Working through a minibinder for a RidA family protein

The starting design is an 87-residue minibinder that lays its first helix and first strand against a RidA family protein from Pseudomonadota.

Target sequence: MYTAQIPIDENGDVVAGGIEAQTRQTLDNLKHTLECANVGMDSVLQVMIYVTDRDYLKTVNQVYAEYFEAPYPNRAALVIAGLAREEMLVELVVYAAVP

Starting binder sequence: GPEVEFSASERASLRRILRAFAREVREAASARNREVYERDGDDRVPLDVSVNGRELQLLAEIILDGDRVMVKLYDRDGRLLFEAEFN

The two are predicted to dock like this:
Amino acid sequence: MYTAQIPIDENGDVVAGGIEAQTRQTLDNLKHTLECANVGMDSVLQVMIYVTDRDYLKTVNQVYAEYFEAPYPNRAALVIAGLAREEMLVELVVYAAVP
Amino acid sequence: GPEVEFSASERASLRRILRAFAREVREAASARNREVYERDGDDRVPLDVSVNGRELQLLAEIILDGDRVMVKLYDRDGRLLFEAEFN
Repeated sequence: MYTAQIPIDENGDVVAGGIEAQTRQTLDNLKHTLECANVGMDSVLQVMIYVTDRDYLKTVNQVYAEYFEAPYPNRAALVIAGLAREEMLVELVVYAAVP
Repeated sequence: GPEVEFSASERASLRRILRAFAREVREAASARNREVYERDGDDRVPLDVSVNGRELQLLAEIILDGDRVMVKLYDRDGRLLFEAEFN
């Protein structure tokens, strides 16, 4: 399963609170998506992380680590100029194993 | 210090994760969102990777030529470590 996750709430709005809040919301959205597919975060095999500023990498990495336990999925975090919406500071593209 | 090299397994994992990125770049270019992946005055961007439990802080150069995406990965000293092309 391949899924892109963005920092939106239930209304489709980008959450306030900067990079930390957006990263948490994006990972929570991932958890919800995986739950709907009847798998957990331990099914994640690969994560690509896109951030809009190199100064966000530390915060993203810290929040990300709260959601995963060893053995960790393969991961890359990359700085890009911007995302689909100006308010978005982070996006995840995730590959997960499903039955 | 020791030269960074990737095993065949690590190269396969890198190609897989970068293919997802290449798809994002290609889709953005088609929608005229090319600016999403451009950098003023710097053509190499930070890339933190964790592949097969190995953590590296690299620089990535992304080159879009039509619908082809070339990704080059460098160490922090500028040495080319890996490259892949996606179509």

All structures and outcomes here are computed, so every statement about binding is a prediction from a modeled interface and not a measurement.

The binder's first strand pairs with a target strand, with backbone hydrogen bonds from Asp48 to the target's Ala77 and from Ser50 to its Arg75. The binder's Pro46 and Leu47 pack alongside. From the helix, Ile17 and Phe21 cover a largely nonpolar target patch that includes Met48, Tyr50, Ala76 and Leu78, while Ser13 hydrogen-bonds to the target's Asn74. Each design below is made from, and compared with, the best one so far, called the template. Mutations are always in the binder.

1. Is F21Y+V49D predicted to bind more strongly or more weakly than the template? Phe21 packs against the target's Met48, Tyr50 and Leu78, and Val49 grazes its Arg75 and Ala76. More weakly, and the model finds no reliable pose. A hydroxyl and a carboxylate may both be costly to shield from water here, but their effects cannot be separated.

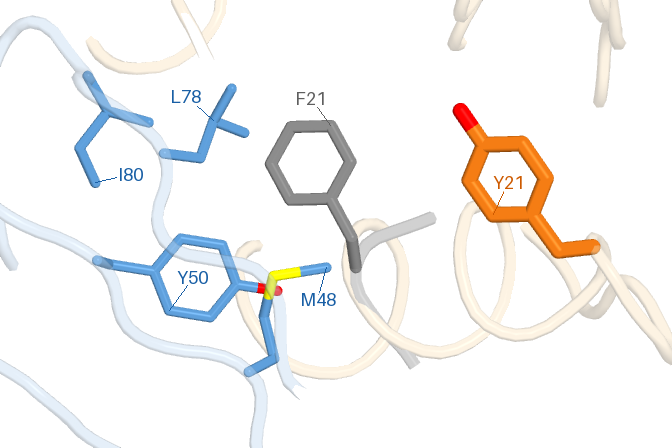
F21Y is laid onto the template's pose near Met48, Tyr50, Leu78 and Ile80, with the old side chain gray, the new one orange and the target's residues blue. Throughout, dashed lines are the polar contacts of just the one model drawn; the text goes by what most predictions agree on, which may be fewer bonds.

2. Suppose we need predicted binding at least as good as the template's: does V49F clear that bar? Val49 lightly touches the target's Arg75 and Ala76. No, it falls short, with no convincing placement on the target. Phenylalanine is still nonpolar, so its bulk, or the loss of valine's strand-favoring branched shape, is the likelier problem.

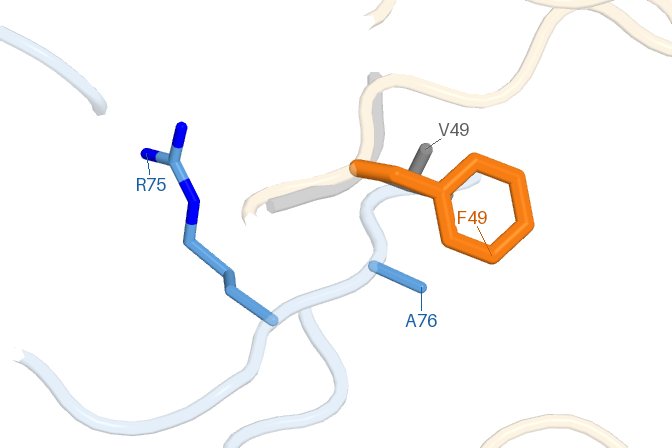
V49F is shown with the target's Arg75 and Ala76.

3. Does N33D raise, lower or preserve predicted binding? Asn33 lies in the loop after the first helix and has no lasting contact with the target. It raises it greatly, and this design becomes the template. Asp33 makes no lasting contact either, so its contacts do not explain the gain. The added charge might influence how the loop settles.

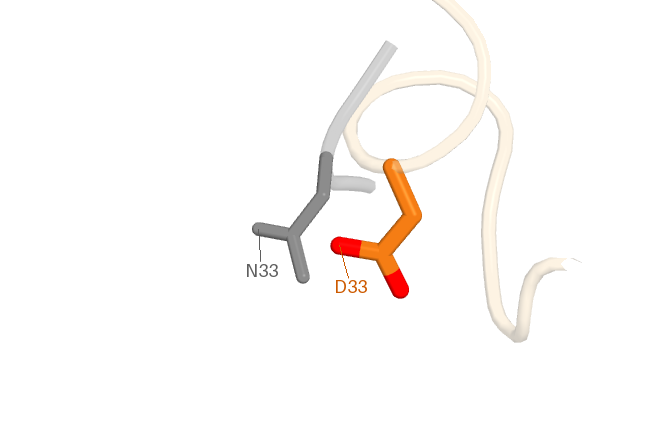
N33D is shown with no target residue close enough to draw.

4. Is E24R+V45N expected to be a stronger or weaker binder? In the current template, Glu24 hydrogen-bonds to the target's Tyr50 and packs on Tyr50 and Val93, while Val45 brushes its Leu78 and Val79. Much weaker, and no dependable pose emerges. Reversing the charge could break the tyrosine bond, and asparagine may suit nonpolar neighbors poorly. Either or both could be responsible.

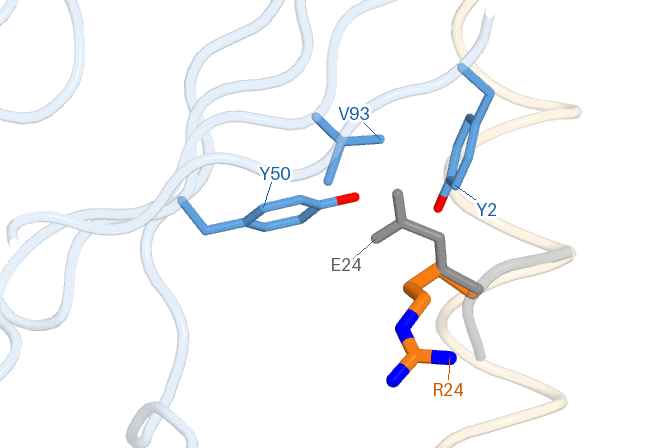
E24R is laid onto the template's pose beside the target's Tyr2, Tyr50 and Val93.

5. Does E35D at least match the template's predicted binding? Glu35 is a loop residue with no persistent target contact. No, it falls far short. Asp35 just reaches the target's Ala81, and the binder's Val36 loses its backbone hydrogen bond to that residue. The charge is unchanged, which suggests that the shorter side chain alters the loop's fit.

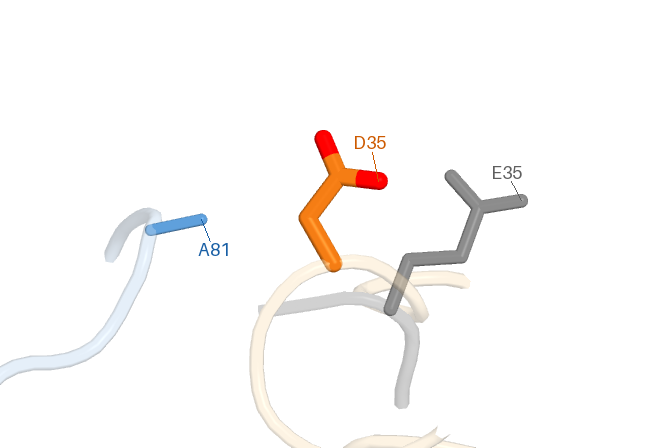
E35D is shown near the target's Ala81, with the earlier binder laid onto the new pose.

6. What does I62L do to predicted binding? Ile62, on the second strand, packs against the target's Leu78. It lowers it. Leu62 has no steady hold on the target, although the binder's Val36 gains packing on the target's Ile80. The two side chains are the same size, so isoleucine's branch near the backbone probably helps position it against Leu78.

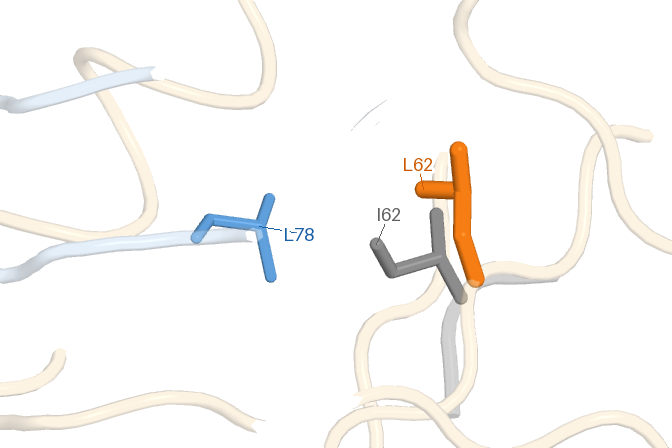
I62L is shown with the target's Leu78.

7. Is R39W predicted to strengthen or weaken binding? Arg39, in the loop, rests on the target's Val79. It weakens it. Trp39 packs on the target's Leu78 and Ile80, and the binder's Tyr37 gains contact with Leu83. However, the binder's Ile62 loses Leu78, and its Val36 loses the backbone bond to Ala81. The large ring appears to win its contacts by displacing others.

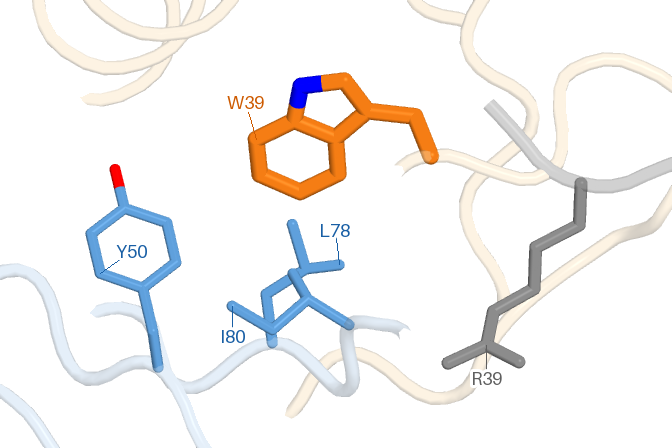
R39W is shown near the target's Tyr50, Leu78 and Ile80, with the earlier binder laid onto the new pose.

8. Does R16K+R39H reach the template's level of predicted binding? Arg16, on the helix, grazes the target's Gln46, and Arg39 packs on its Val79. Yes, and surpasses it, so both mutations enter the template. Lys16 lightly touches the target's Gln46 and Tyr95, His39 brushes its Val79 and Ile80, and the binder's Phe21 loses contact with Met48. These light contacts do not clearly explain the gain. Histidine may fit more easily than arginine or tryptophan, but neither mutation is tested alone.

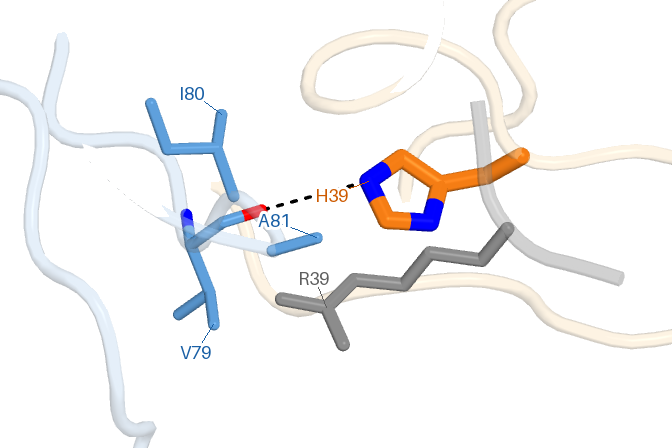
R39H is shown with the target's Val79, Ile80 and Ala81.

9. Does L47M raise, lower or preserve predicted binding? Leu47, on the first strand, packs against the target's Leu78. It roughly preserves it, and the template keeps leucine. Met47 packs on the same residue, presumably because it offers a similar amount of nonpolar surface.

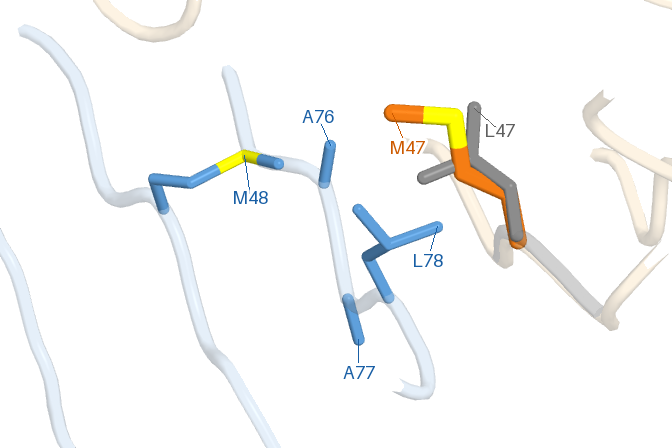
L47M is shown with the target's Met48, Ala76, Ala77 and Leu78.

10. Is L47S a stronger or weaker binder in the model? It replaces the same leucine that lies against the target's Leu78. Much weaker, without a reliable bound arrangement. Serine is small and polar, and probably leaves a gap where leucine or methionine covers the target.

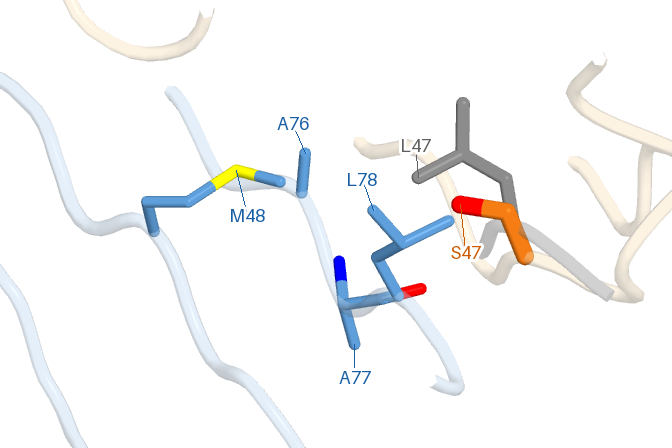
L47S is laid onto the template's pose near the target's Met48, Ala76, Ala77 and Leu78.

11. Is L47N predicted to bind at least as well as the template? Again, the contact at stake is with the target's Leu78. No, it falls far short, and the model cannot place it with confidence. Asparagine is closer to leucine in shape than serine is, so the three substitutions together suggest that this position needs nonpolar character.

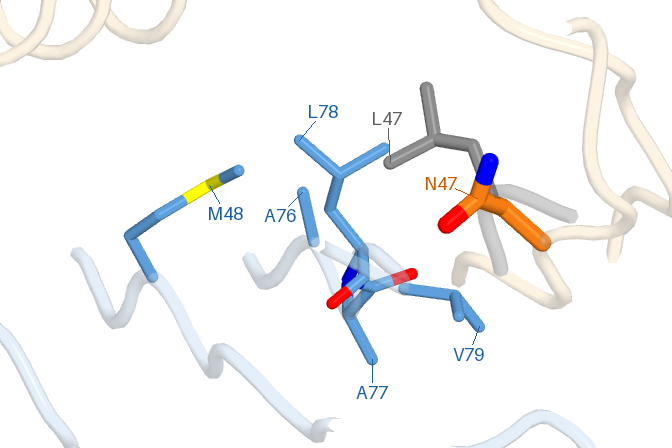
L47N is laid onto the template's pose near the target's Met48, Ala76, Leu78 and Val79.

12. How does I17N affect predicted binding? Ile17, on the helix, packs on the target's Gln46, Asn74 and Arg75, and also hydrogen-bonds to Gln46 through the backbone. It lowers it sharply, leaving no trustworthy pose. Although these neighbors are polar, isoleucine probably packs against their carbon atoms, a role that an amide fills poorly. Asparagine is also less favorable in a helix.

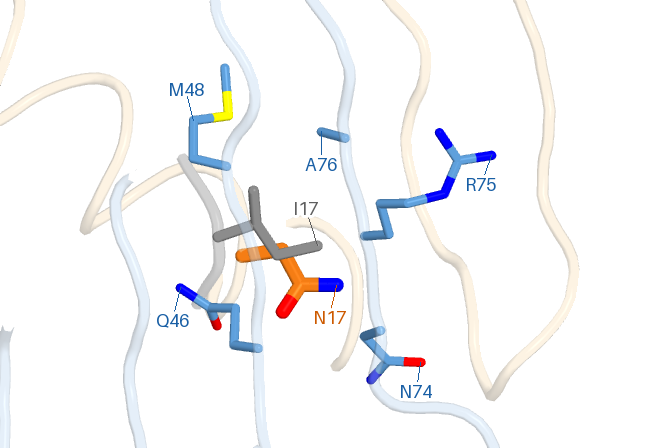
I17N is laid onto the template's pose among the target's Gln46, Met48, Asn74, Arg75 and Ala76.

13. Is Y37H expected to bind more strongly or more weakly? Tyr37, in the loop, packs against the target's Tyr50 and Ile80. Much more weakly. His37 keeps no steady contact, and the binder's Val36 loses both its backbone bond to the target's Ala81 and its packing on Gly82. The smaller, more polar ring seems unable to hold this part of the loop against the target.

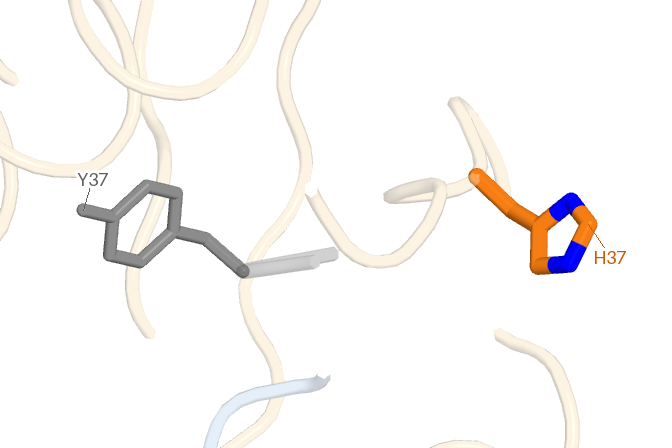
Y37H is shown with the earlier binder laid onto the new pose and no target residue near enough to draw.

14. Does F21H+P46E meet the bar set by the template's predicted binding? Phe21 packs on the target's Tyr50 and Leu78. Pro46 packs on its Arg54 and Val79 and shares a backbone hydrogen bond with Val79. No, it misses by a wide margin, and no credible pose is found. Histidine makes a nonpolar contact more polar, while glutamate gives up proline's rigid ring. Any attraction to Arg54 is apparently not enough, though the two mutations cannot be judged separately.

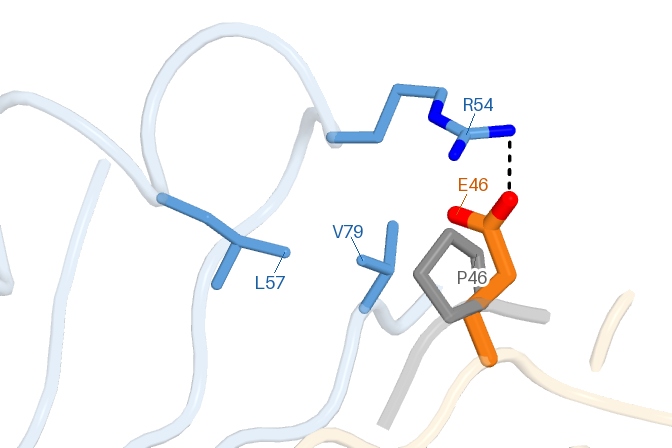
P46E is shown with the target's Arg54, Leu57 and Val79.

15. Does P46Q+V49Q raise, lower or preserve predicted binding? Pro46 sits against the target's Arg54 and Val79, and Val49 now packs on its Ala76. It lowers it greatly, and the binder has no well-defined placement. Two compact nonpolar residues become flexible polar ones, which may loosen the strand pairing. Neither is isolated, although every design that replaces Pro46 or Val49 has fared worse.

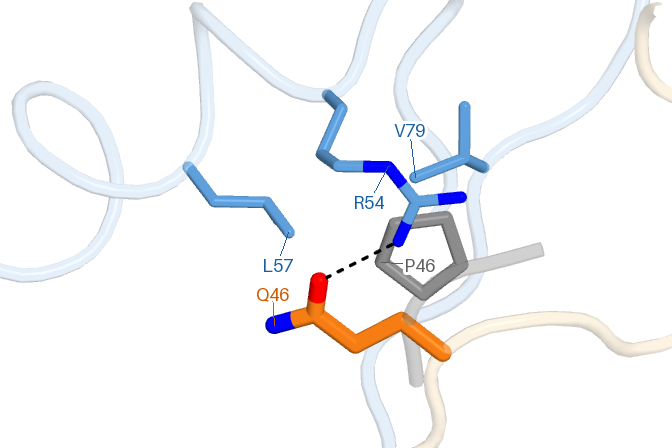
P46Q is shown with the target's Arg54, Leu57 and Val79.

16. Is E38P predicted to be a stronger or weaker binder? Glu38, in the loop, has no lasting contact with the target. Stronger, and it becomes the template. Pro38 lightly touches the target's Ile80 and Ala81. On the binder's helix, Ile17 gains packing on the target's Ala76 and Arg23 on its Tyr2, while Glu24 comes near the like-charged Glu91. In the loop, Val36 loses its contacts with the target's Ala81 and Gly82, and Tyr37 its packing on Ile80. Proline may stiffen the loop in a useful new position. Evidently the Val36 backbone bond, also lost in designs 5, 7 and 13, is not essential.

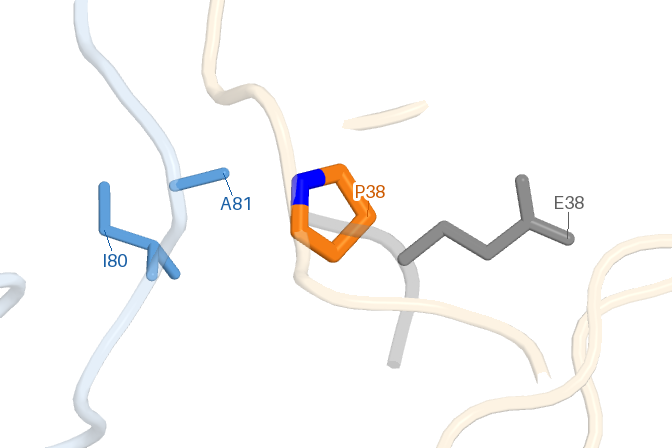
E38P is shown near the target's Ile80 and Ala81, with the earlier binder laid onto the new pose.

17. Does D48E keep predicted binding at or above the template's? Asp48 hydrogen-bonds to the target's Asn61 and pairs backbone to backbone with its Ala77. No, it falls well below. Glu48 keeps both bonds and adds packing on the target's Leu57, but the binder's His39 loses a hydrogen bond to the backbone of Ala81. Accommodating the extra carbon may shift the binder, though these contacts only partly account for so large a drop.

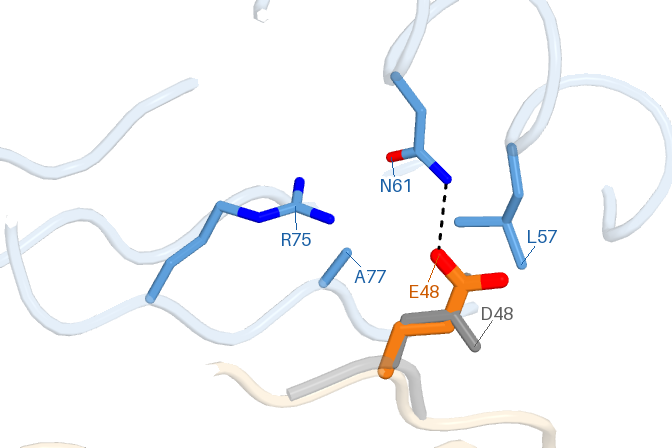
D48E is shown with the target's Leu57, Asn61, Arg75 and Ala77.

18. What does L47M do to predicted binding now that the template carries Pro38? Leu47 still packs on the target's Leu78. It leaves it about the same, and the template is unchanged. Met47 again keeps the contact, which supports the idea that either nonpolar side chain can serve here.

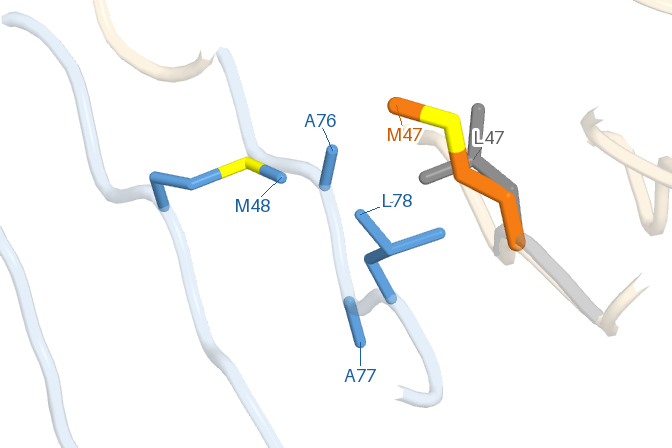
L47M is shown beside the target's Met48, Ala76, Ala77 and Leu78.

19. Is D33V+R34Y expected to bind more strongly or more weakly? Asp33 has no steady target contact, and Arg34 grazes the target's Ala84. More weakly. Val33 also stays clear of the target, Tyr34 packs on its Ala4, and the binder's His39 loses its bond to the backbone of Ala81. Giving up the aspartate that helped in design 3 may matter, but the tyrosine could equally be moving the loop.

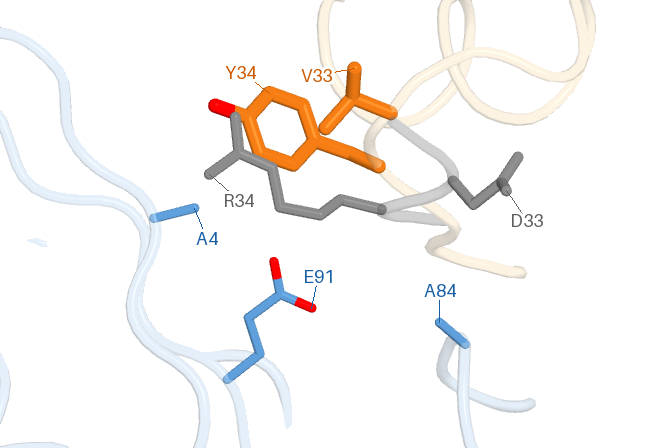
D33V+R34Y is shown with the target's Ala4, Ala84 and Glu91.

The best design overall is design 16, which carries R16K+N33D+E38P+R39H. It is predicted to bind far better than the starting design, with a confidently modeled interface.

Final binder sequence: GPEVEFSASERASLRKILRAFAREVREAASARDREVYPHDGDDRVPLDVSVNGRELQLLAEIILDGDRVMVKLYDRDGRLLFEAEFN

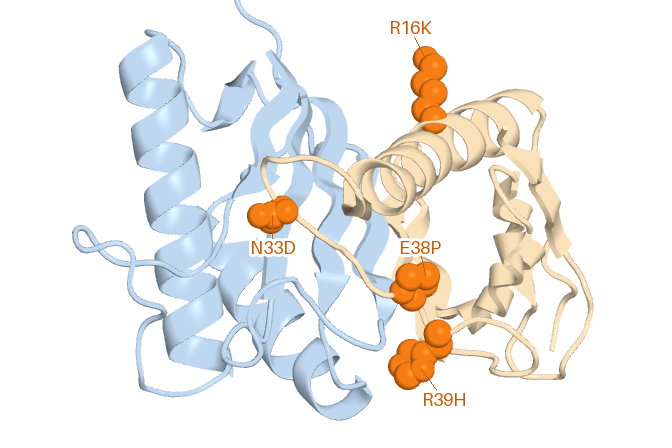
The whole final complex shows the target in pale blue and the binder in pale orange, with the side chains that differ from the start as orange spheres.

Against this target, the predictions favor a binder strand paired with the stretch from Arg75 to Val79, with closely fitted side chains. Binder position 47 needs leucine or methionine against the target's Leu78, with isoleucine at 62 supporting it. Position 48 does best with the short aspartate reaching the target's Asn61, and position 49 with a compact valine over Ala76. Proline at 46 is worth keeping against Arg54 and Val79, although it is only ever replaced alongside another mutation.

On the helix, the predictions favor nonpolar isoleucine at 17. They also support keeping Phe21 on the target's Tyr50 and Leu78, and Glu24 near its Tyr2 and Tyr50, on the less certain evidence of paired mutations.

The binder's loop follows the target from Ile80 to Ala84, with Glu35, Tyr37 and His39 hydrogen-bonding to its backbone in the final model. Here the predictions favor aspartate at 33, glutamate at 35, tyrosine at 37 and proline at 38, with histidine at 39 accompanied by lysine at 16. They argue against polar side chains at 17 and 47, large aromatic rings at 39 and 49, and the assumption that swaps as mild as E35D, D48E or I62L are harmless.